The target is Protein MIX23 from Patellogastropoda: MRLMDDRIIYALNTSIPTESFTNKVNPATECEKLYREMLKEHESRQVVIKKCITEVSQKVNALKDQRAKDEDDMTVYKNLRKEQKMLHLMQNELNVEEVLKDRSYRTFDEKCRRVYTIPKLNV

The starting binder is a 77-residue minibinder: DDDDDDDDDAAVARAARAALMMIMIQQRFRLLRMLLMPRALDDDGDDDELEEIDRSVERLKRRALARVERMARRLNS

A model of the two together, with the target as the first chain:
Amino acid sequence: MRLMDDRIIYALNTSIPTESFTNKVNPATECEKLYREMLKEHESRQVVIKKCITEVSQKVNALKDQRAKDEDDMTVYKNLRKEQKMLHLMQNELNVEEVLKDRSYRTFDEKCRRVYTIPKLNV
Amino acid sequence: DDDDDDDDDAAVARAARAALMMIMIQQRFRLLRMLLMPRALDDDGDDDELEEIDRSVERLKRRALARVERMARRLNS
């Protein structure tokens, strides 16, 4: 029996907005807070995807080693193909995440640029 | 003639928060569903449990979106 991952459910519950009790907001401060929340959400999702890629890559390498030792084992071959397909899907999910971030940024800019200028970040 | 305004700018900021929080909730649940549903990389045996997990995740998503919508209506009234 597989338990639901309580950490994922907890993280989702803590993202539910709780600041509904005040109408007095400074527009620039509210948009700055929203911008920082948007960046934190992207980083959190990206970390999860990268962790999954690492775990799947390790399974692929182990299955490649098993295949080298027993090339006639069709179960190992089928599992290797499944894990390689999952690796490609998760690598593509990184690309999707960047598209989603860019769309969120554009929506943020369209709604907030009249009251807030994004801080300059020197990288 | 700088007219920085008050109530319109606050309404803009509140609308931006509602819209972007809905987007962030949808993006988070999309990723969660992707991680849970294909799952198991290697486990096909318990489709009934996966369907129950999927229904629970969807219910939590709809509750989160409904909270944001209700807050947005109260602030815009």
């Amino acid at each position: 029996m597989r338990l639901m991952d309580d950490r994922i459910i907890y993280a989702l519950n803590t993202s539910i907005p709780t600041e509904s009790f005040t109408n007095k907001v400074n527009p620039a401060t509210e948009c700055e807070k929203l911008y920082r929340e948007m960046l934190k959400e992207h980083e959190s999702r990206q970390v999860v995807i990268k962790k999954c890629i690492t775990e799947v890559s390790q399974k692929v390498n182990a299955l490649k080693d098993q295949r080298a030792k027993d090339e006639d084992d069709m179960t190992v071959y089928k599992n290797l193909r499944k894990e390689q397909k999952m690796l490609h899907l998760m690598q593509n999910e990184l690309n999707v995440e960047e598209v989603l971030k860019d769309r969120s940024y554009r929506t943020f800019d369209e709604k907030c640029r009249r009251v807030y200028t994004i801080p300059k970040l020197n990288v | 003639d700088d007219d920085d305004d008050d109530d319109d700018d606050a309404a803009v900021a509140r609308a931006a928060r509602a819209a972007l929080m809905m987007i962030m909730i949808q993006q988070r649940f999309r990723l969660l569903r992707m991680l849970l549903m294909p799952r198991a990389l290697d486990d096909d045996g318990d489709d009934d449990e996966l369907e129950e997990i999927d229904r629970s995740v969807e219910r939590l998503k709809r509750r989160a979106l409904a909270r944001v919508e209700r807050m947005a209506r109260r602030l815009n009234s």

The site is mostly helical. The binder's first helix lies along it, from target P27 and K111 at one end, over a hydrophobic patch formed by target L34, M38 and F108, to target R45, I49 and E93. The second helix contributes only a little contact. All structures and binding effects here are computed, and none is measured. Each round mutates the parent, meaning the best design so far, and mutations always refer to the binder.

Round 1 tries V57Y, at a valine in the second helix that has no consistent contact with the target. The mutation is computed to be unfavorable. The tyrosine only grazes target I8, so its ring may add bulk without burying much surface.

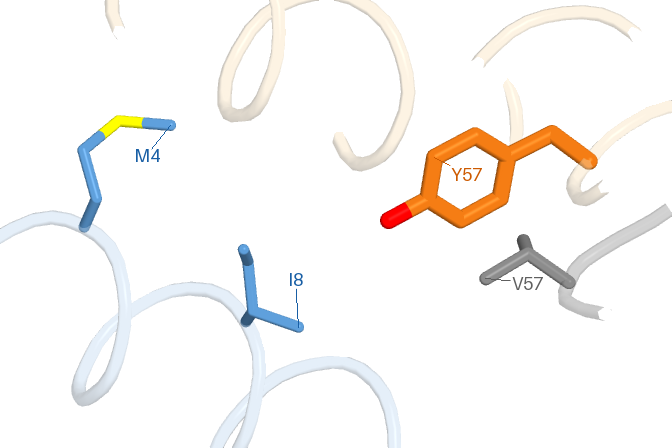
V57Y is shown near target M4 and I8, with the old side chain in gray, the new one in orange and target residues in blue. Dashes in these pictures mark polar contacts in a single prediction; only those that persist from model to model count as bonds in the text.

Round 2 makes A16L in the first helix, where the alanine rests against target K111. This is predicted to diminish binding sharply, and the binder can no longer be placed reliably on the target. A likely reading is that the two proteins sit close enough here to admit a methyl group but not a leucine.

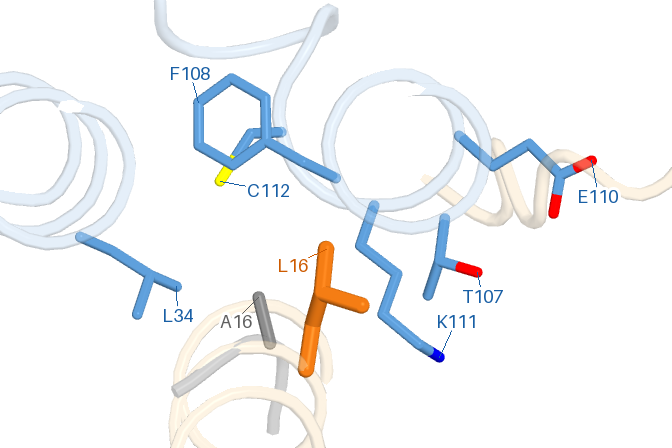
A16L is overlaid on the parent's pose, among target L34, T107, F108, K111 and C112.

Round 3 combines L31M+M71L. Binder L31 nestles against target R45, V48 and I49, while M71, in the second helix, brushes target P17 and S20. The pair is computed to be strongly unfavorable, with no dependable binding geometry. Flexible methionine may fill the space at position 31 less well than branched leucine, but this round cannot separate the two mutations.

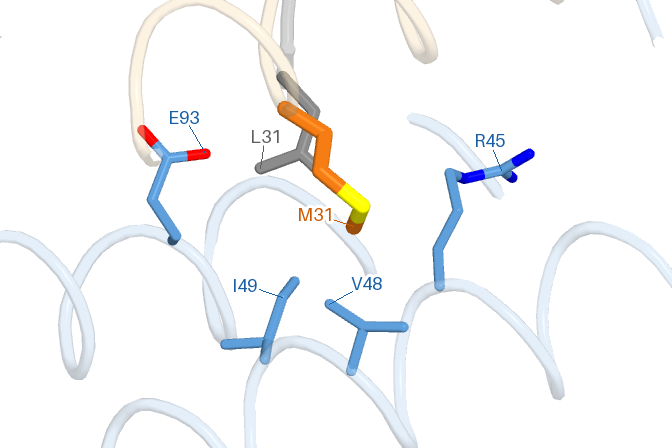
L31M is shown with target R45, V48, I49 and E93.

Round 4 introduces A15Q, at a first-helix alanine with no lasting target contact. It is predicted to boost binding and becomes part of the parent. The glutamine just reaches target K111. Elsewhere, binder A18 meets target F21, binder L75 meets target T22, and binder D42 forms a salt bridge with target K82. The gain may come from a subtly different seating of the binder, since the glutamine's own contact explains little.

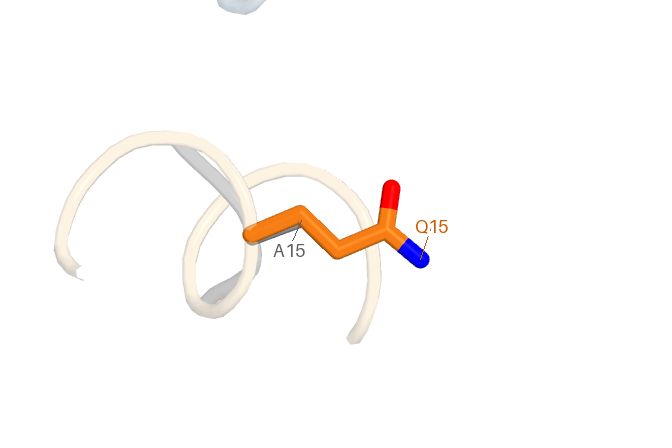
A15Q is shown with no target residue close enough to draw.

Round 5 tests A16V+R67K. Binder A16 lies against target K111, and R67 in the second helix skims target I16. Predicted binding is greatly diminished, and no trustworthy complex emerges. The valine is the likelier cause, given round 2: it is bulkier than alanine and less suited to a helix. A role for R67K cannot be excluded.

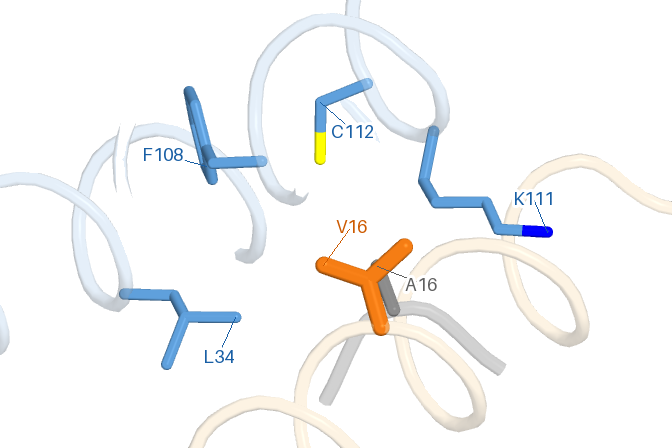
A16V is shown beside target L34, F108, K111 and C112.

In round 6, A13P replaces a first-helix alanine that touches target P27 and E30. The change is computed to be unfavorable. Proline keeps both neighbors and adds target C31, but the binder shifts. Binder V12 and L20 gain contacts, while binder D9 leaves target P27 and binder R17 loses its salt bridge to target E30. Proline cannot donate a backbone hydrogen bond, so it may distort this stretch of helix.

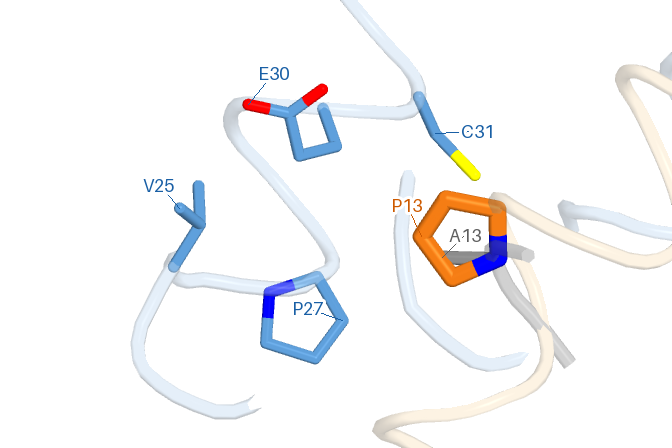
A13P is shown with target V25, P27, E30 and C31.

Round 7 makes A16N+L20N. Binder A16 contacts target K111, and L20, one turn along, sits against target L34, T107 and F108. Together the mutations are predicted to diminish binding severely, leaving the binder's placement uncertain. Either could be responsible: asparagine enlarges position 16, and at position 20 it brings an amide to a largely hydrophobic patch.

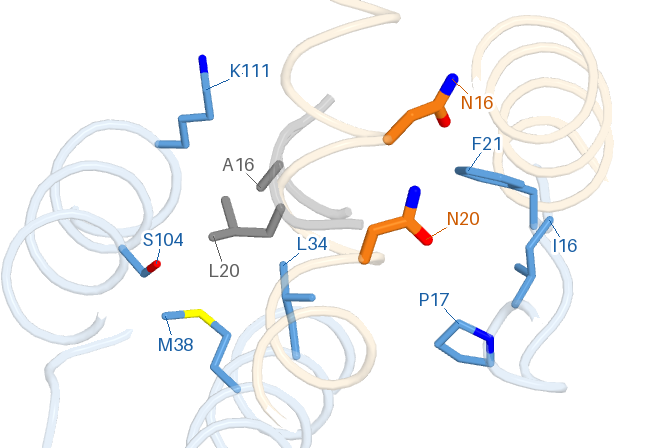
A16N+L20N is overlaid on the parent's pose, near target F21, L34, M38, S104 and K111.

Round 8 pairs A13M+F29L, both in the first helix. The alanine touches target P27 and E30, and the phenylalanine makes only glancing contact with target T14. The result is computed to be highly unfavorable, with no reliable arrangement of the two chains. Crowding by the long methionine is plausible, though loss of the aromatic ring may also matter.

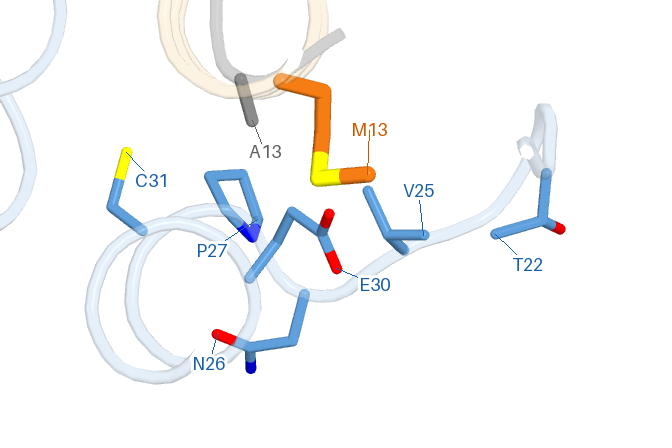
A13M is overlaid on the parent's pose, beside target V25, P27, E30 and C31.

Round 9 moves to the far end of the first helix with P38F, where the proline contacts target M86. This is computed to be favorable and is carried forward. The phenylalanine spreads across target M86, L89 and M90. Binder D42 gains a salt bridge to target K59, and binder L32 reaches target L12. The ring probably helps by covering hydrophobic surface, and removing proline may also steady the helix.

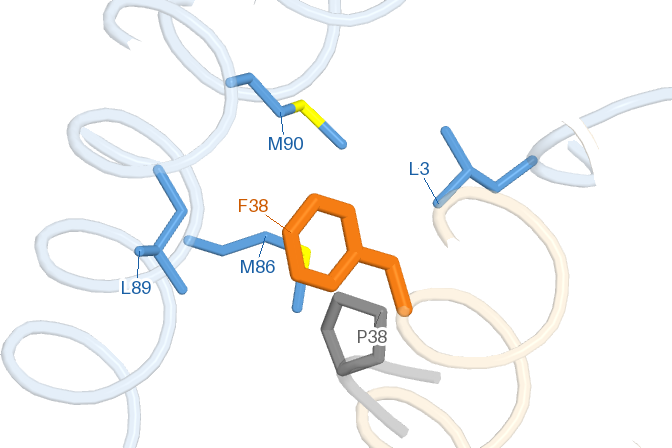
P38F is shown with target L3, M86, L89 and M90.

Round 10 tries L20H, at the leucine now surrounded by target L34, M38, T107 and F108. Predicted binding is essentially unchanged, and the parent keeps leucine. Histidine holds on to target L34 and M38, gives up T107 and F108, and hydrogen bonds to target E37. The polar contact may offset the lost packing.

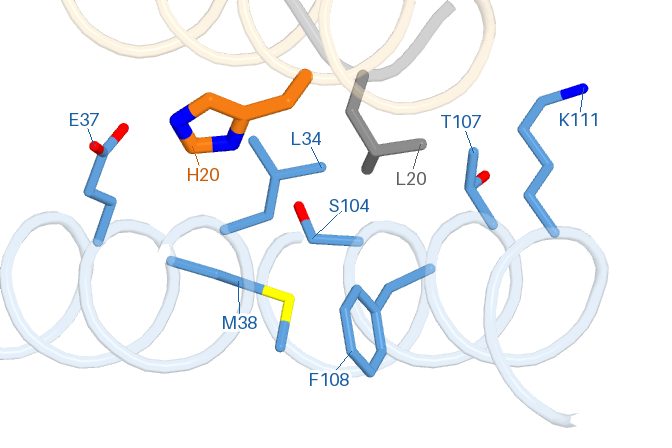
L20H is shown among target L34, E37, M38, T107 and F108.

Round 11 trims two first-helix side chains with V12A+Q27A. Binder V12 lightly touches target K111 and R114. Binder Q27 lies against target R45 and L100, and hydrogen bonds to target R45, S104 and the L100 backbone. The pair is predicted to boost binding, and both mutations join the parent.

Binder A12 now settles against target K111, which also gains a hydrogen bond from binder Q15. Binder A27 still touches target R45 but makes none of the old hydrogen bonds, and a few packing contacts elsewhere are lost too. Small, helix-favoring alanines may let the helix seat more comfortably, although neither can be credited alone.

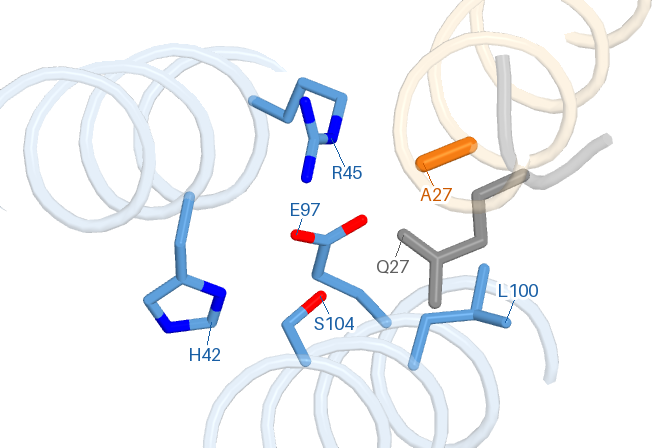
Q27A is shown with target H42, R45, E97, L100 and S104.

Round 12 removes two first-helix charges with R30Y+D42L. Binder R30 forms a salt bridge with target E93 and touches V96. Binder D42 pairs with target K59, though it also sits near the like charge of target E83. The combination is computed to be unfavorable. Tyrosine lies against target V96 and L100, while leucine hardly reaches target K59. The new packing apparently does not repay the loss of the salt bridges.

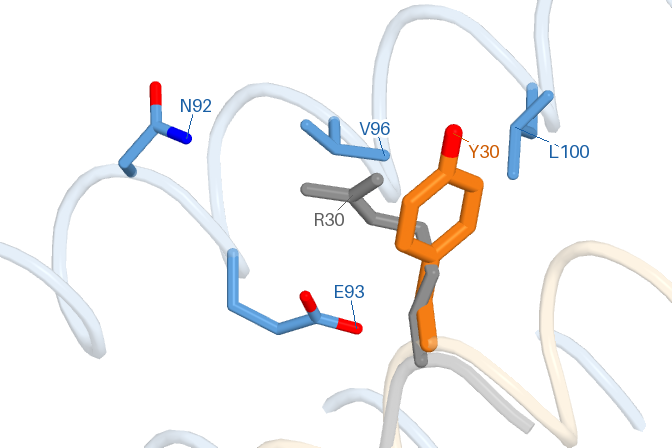
R30Y is shown near target N92, E93, V96 and L100.

Round 13 takes M71L alone, at a methionine that now rests on target F21. Its computed effect is neutral, and it is not kept. Leucine touches target T18 and F21, so either hydrophobic side chain seems to serve. This points toward L31M as the problem in round 3, although the parent has changed since then.

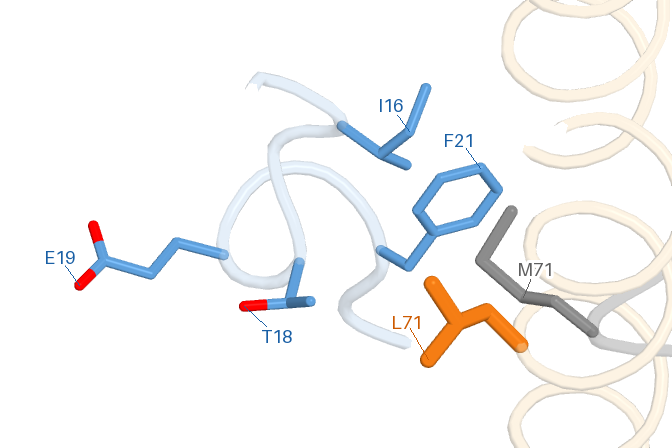
M71L is shown beside target I16, T18, E19 and F21.

Round 14 tests F38Y+I53F. In this parent, binder F38 contacts target C52, E55, V56, M86 and M90, while I53 in the second helix has no regular partner. The mutations are predicted to diminish binding. Tyrosine keeps most of the packing and hydrogen bonds to target E55, and the new F53 reaches target M4. These contacts do not explain the decline, though partly burying a hydroxyl or accommodating another ring could carry a cost.

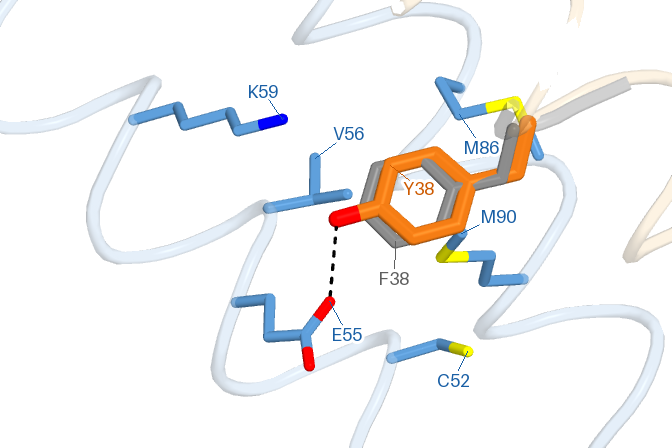
F38Y is shown among target C52, E55, V56, K59, M86 and M90.

Round 15 makes S56K, at a second-helix serine that does not engage the target. Predicted binding stays about level, and the parent stands. The lysine finds no stable partner either, which probably explains why the added charge matters so little.

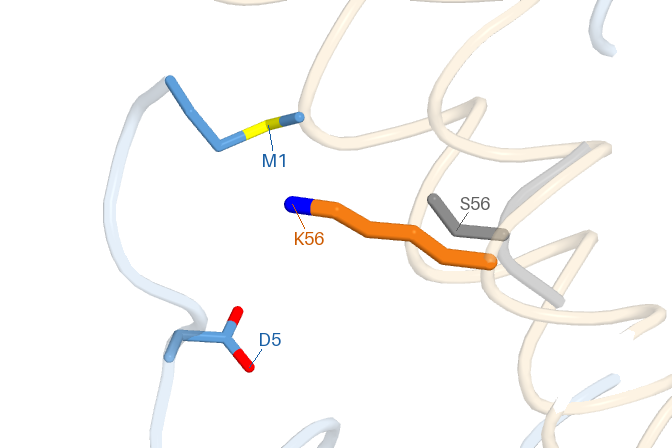
S56K is shown with target M1 and D5.

Round 16 combines L20V+S56F. The leucine touches target L34, S104, T107 and F108, and the serine remains outside the interface. The pair is computed to make little difference and is not adopted. Valine contacts target L34, M38, T107 and F108, while the phenylalanine stays unengaged. Binder M24 gains target M38, and binder Q15 loses its hydrogen bond to target K111. A smaller hydrophobic residue appears able to cover much the same patch.

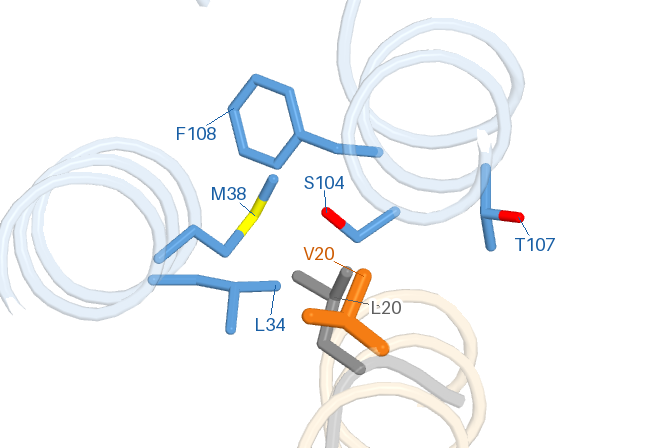
L20V is shown with target L34, M38, S104, T107 and F108.

Round 17 tries R17M+F29Y. Binder R17 forms salt bridges with target E19, E30 and E37 and leans on L34, close to the positive target K33. Binder F29 touches target L12. This pair is computed to be unfavorable. Methionine meets target F21 and L34 but cannot pair with the glutamates, and tyrosine keeps the contact with target L12. The lost salt bridges are the likelier cause, though R17M is not tested alone.

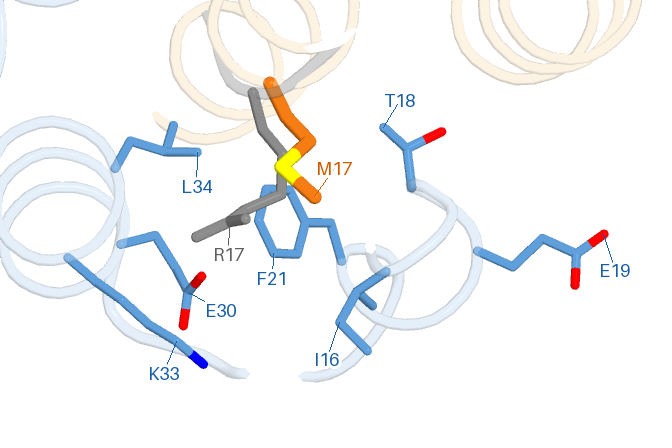
R17M is shown near target E19, F21, E30, K33 and L34.

The best design is the parent from round 11, which carries V12A+A15Q+Q27A+P38F. It has a confidently modelled interface and is predicted to bind far better than the starting binder.

Its sequence is: DDDDDDDDDAAAARQARAALMMIMIQARFRLLRMLLMFRALDDDGDDDELEEIDRSVERLKRRALARVERMARRLNS

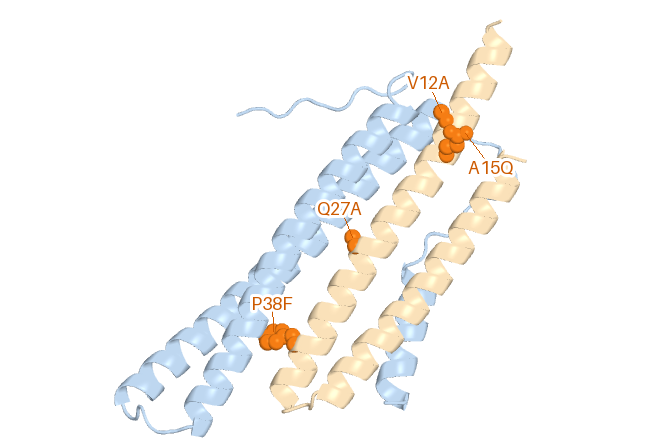
The whole final complex has the target in pale blue and the binder in pale orange, with side chains that differ from the start as orange spheres.

Against this target, the predictions favor a long helix that carries nearly the whole interface. Near target K111 they favor alanine at binder position 16, where every larger replacement, alone or in a pair, comes with a steep predicted loss. They also favor alanine at 13, glutamine at 15 and, taken together, alanines at 12 and 27.

Hydrophobic side chains are favored at three stations along that helix. Binder position 20 covers target L34 and F108 with leucine, although valine and histidine appear tolerated. Leucine at 31 meets target V48 and I49, and phenylalanine at 38 covers the surface around target M86 and M90. Alongside these, the predictions favor keeping complementary charges, on the evidence of paired mutations: binder R17 among target E19, E30 and E37, binder R30 at target E93, and binder D42 at target K59.

The changes to avoid, as far as the predictions go, are bulk at binder position 16, proline at 13, probably methionine at 13 or 31, and trading salt bridges for hydrophobic contact. None of the mutations tried on the second helix brings a predicted gain.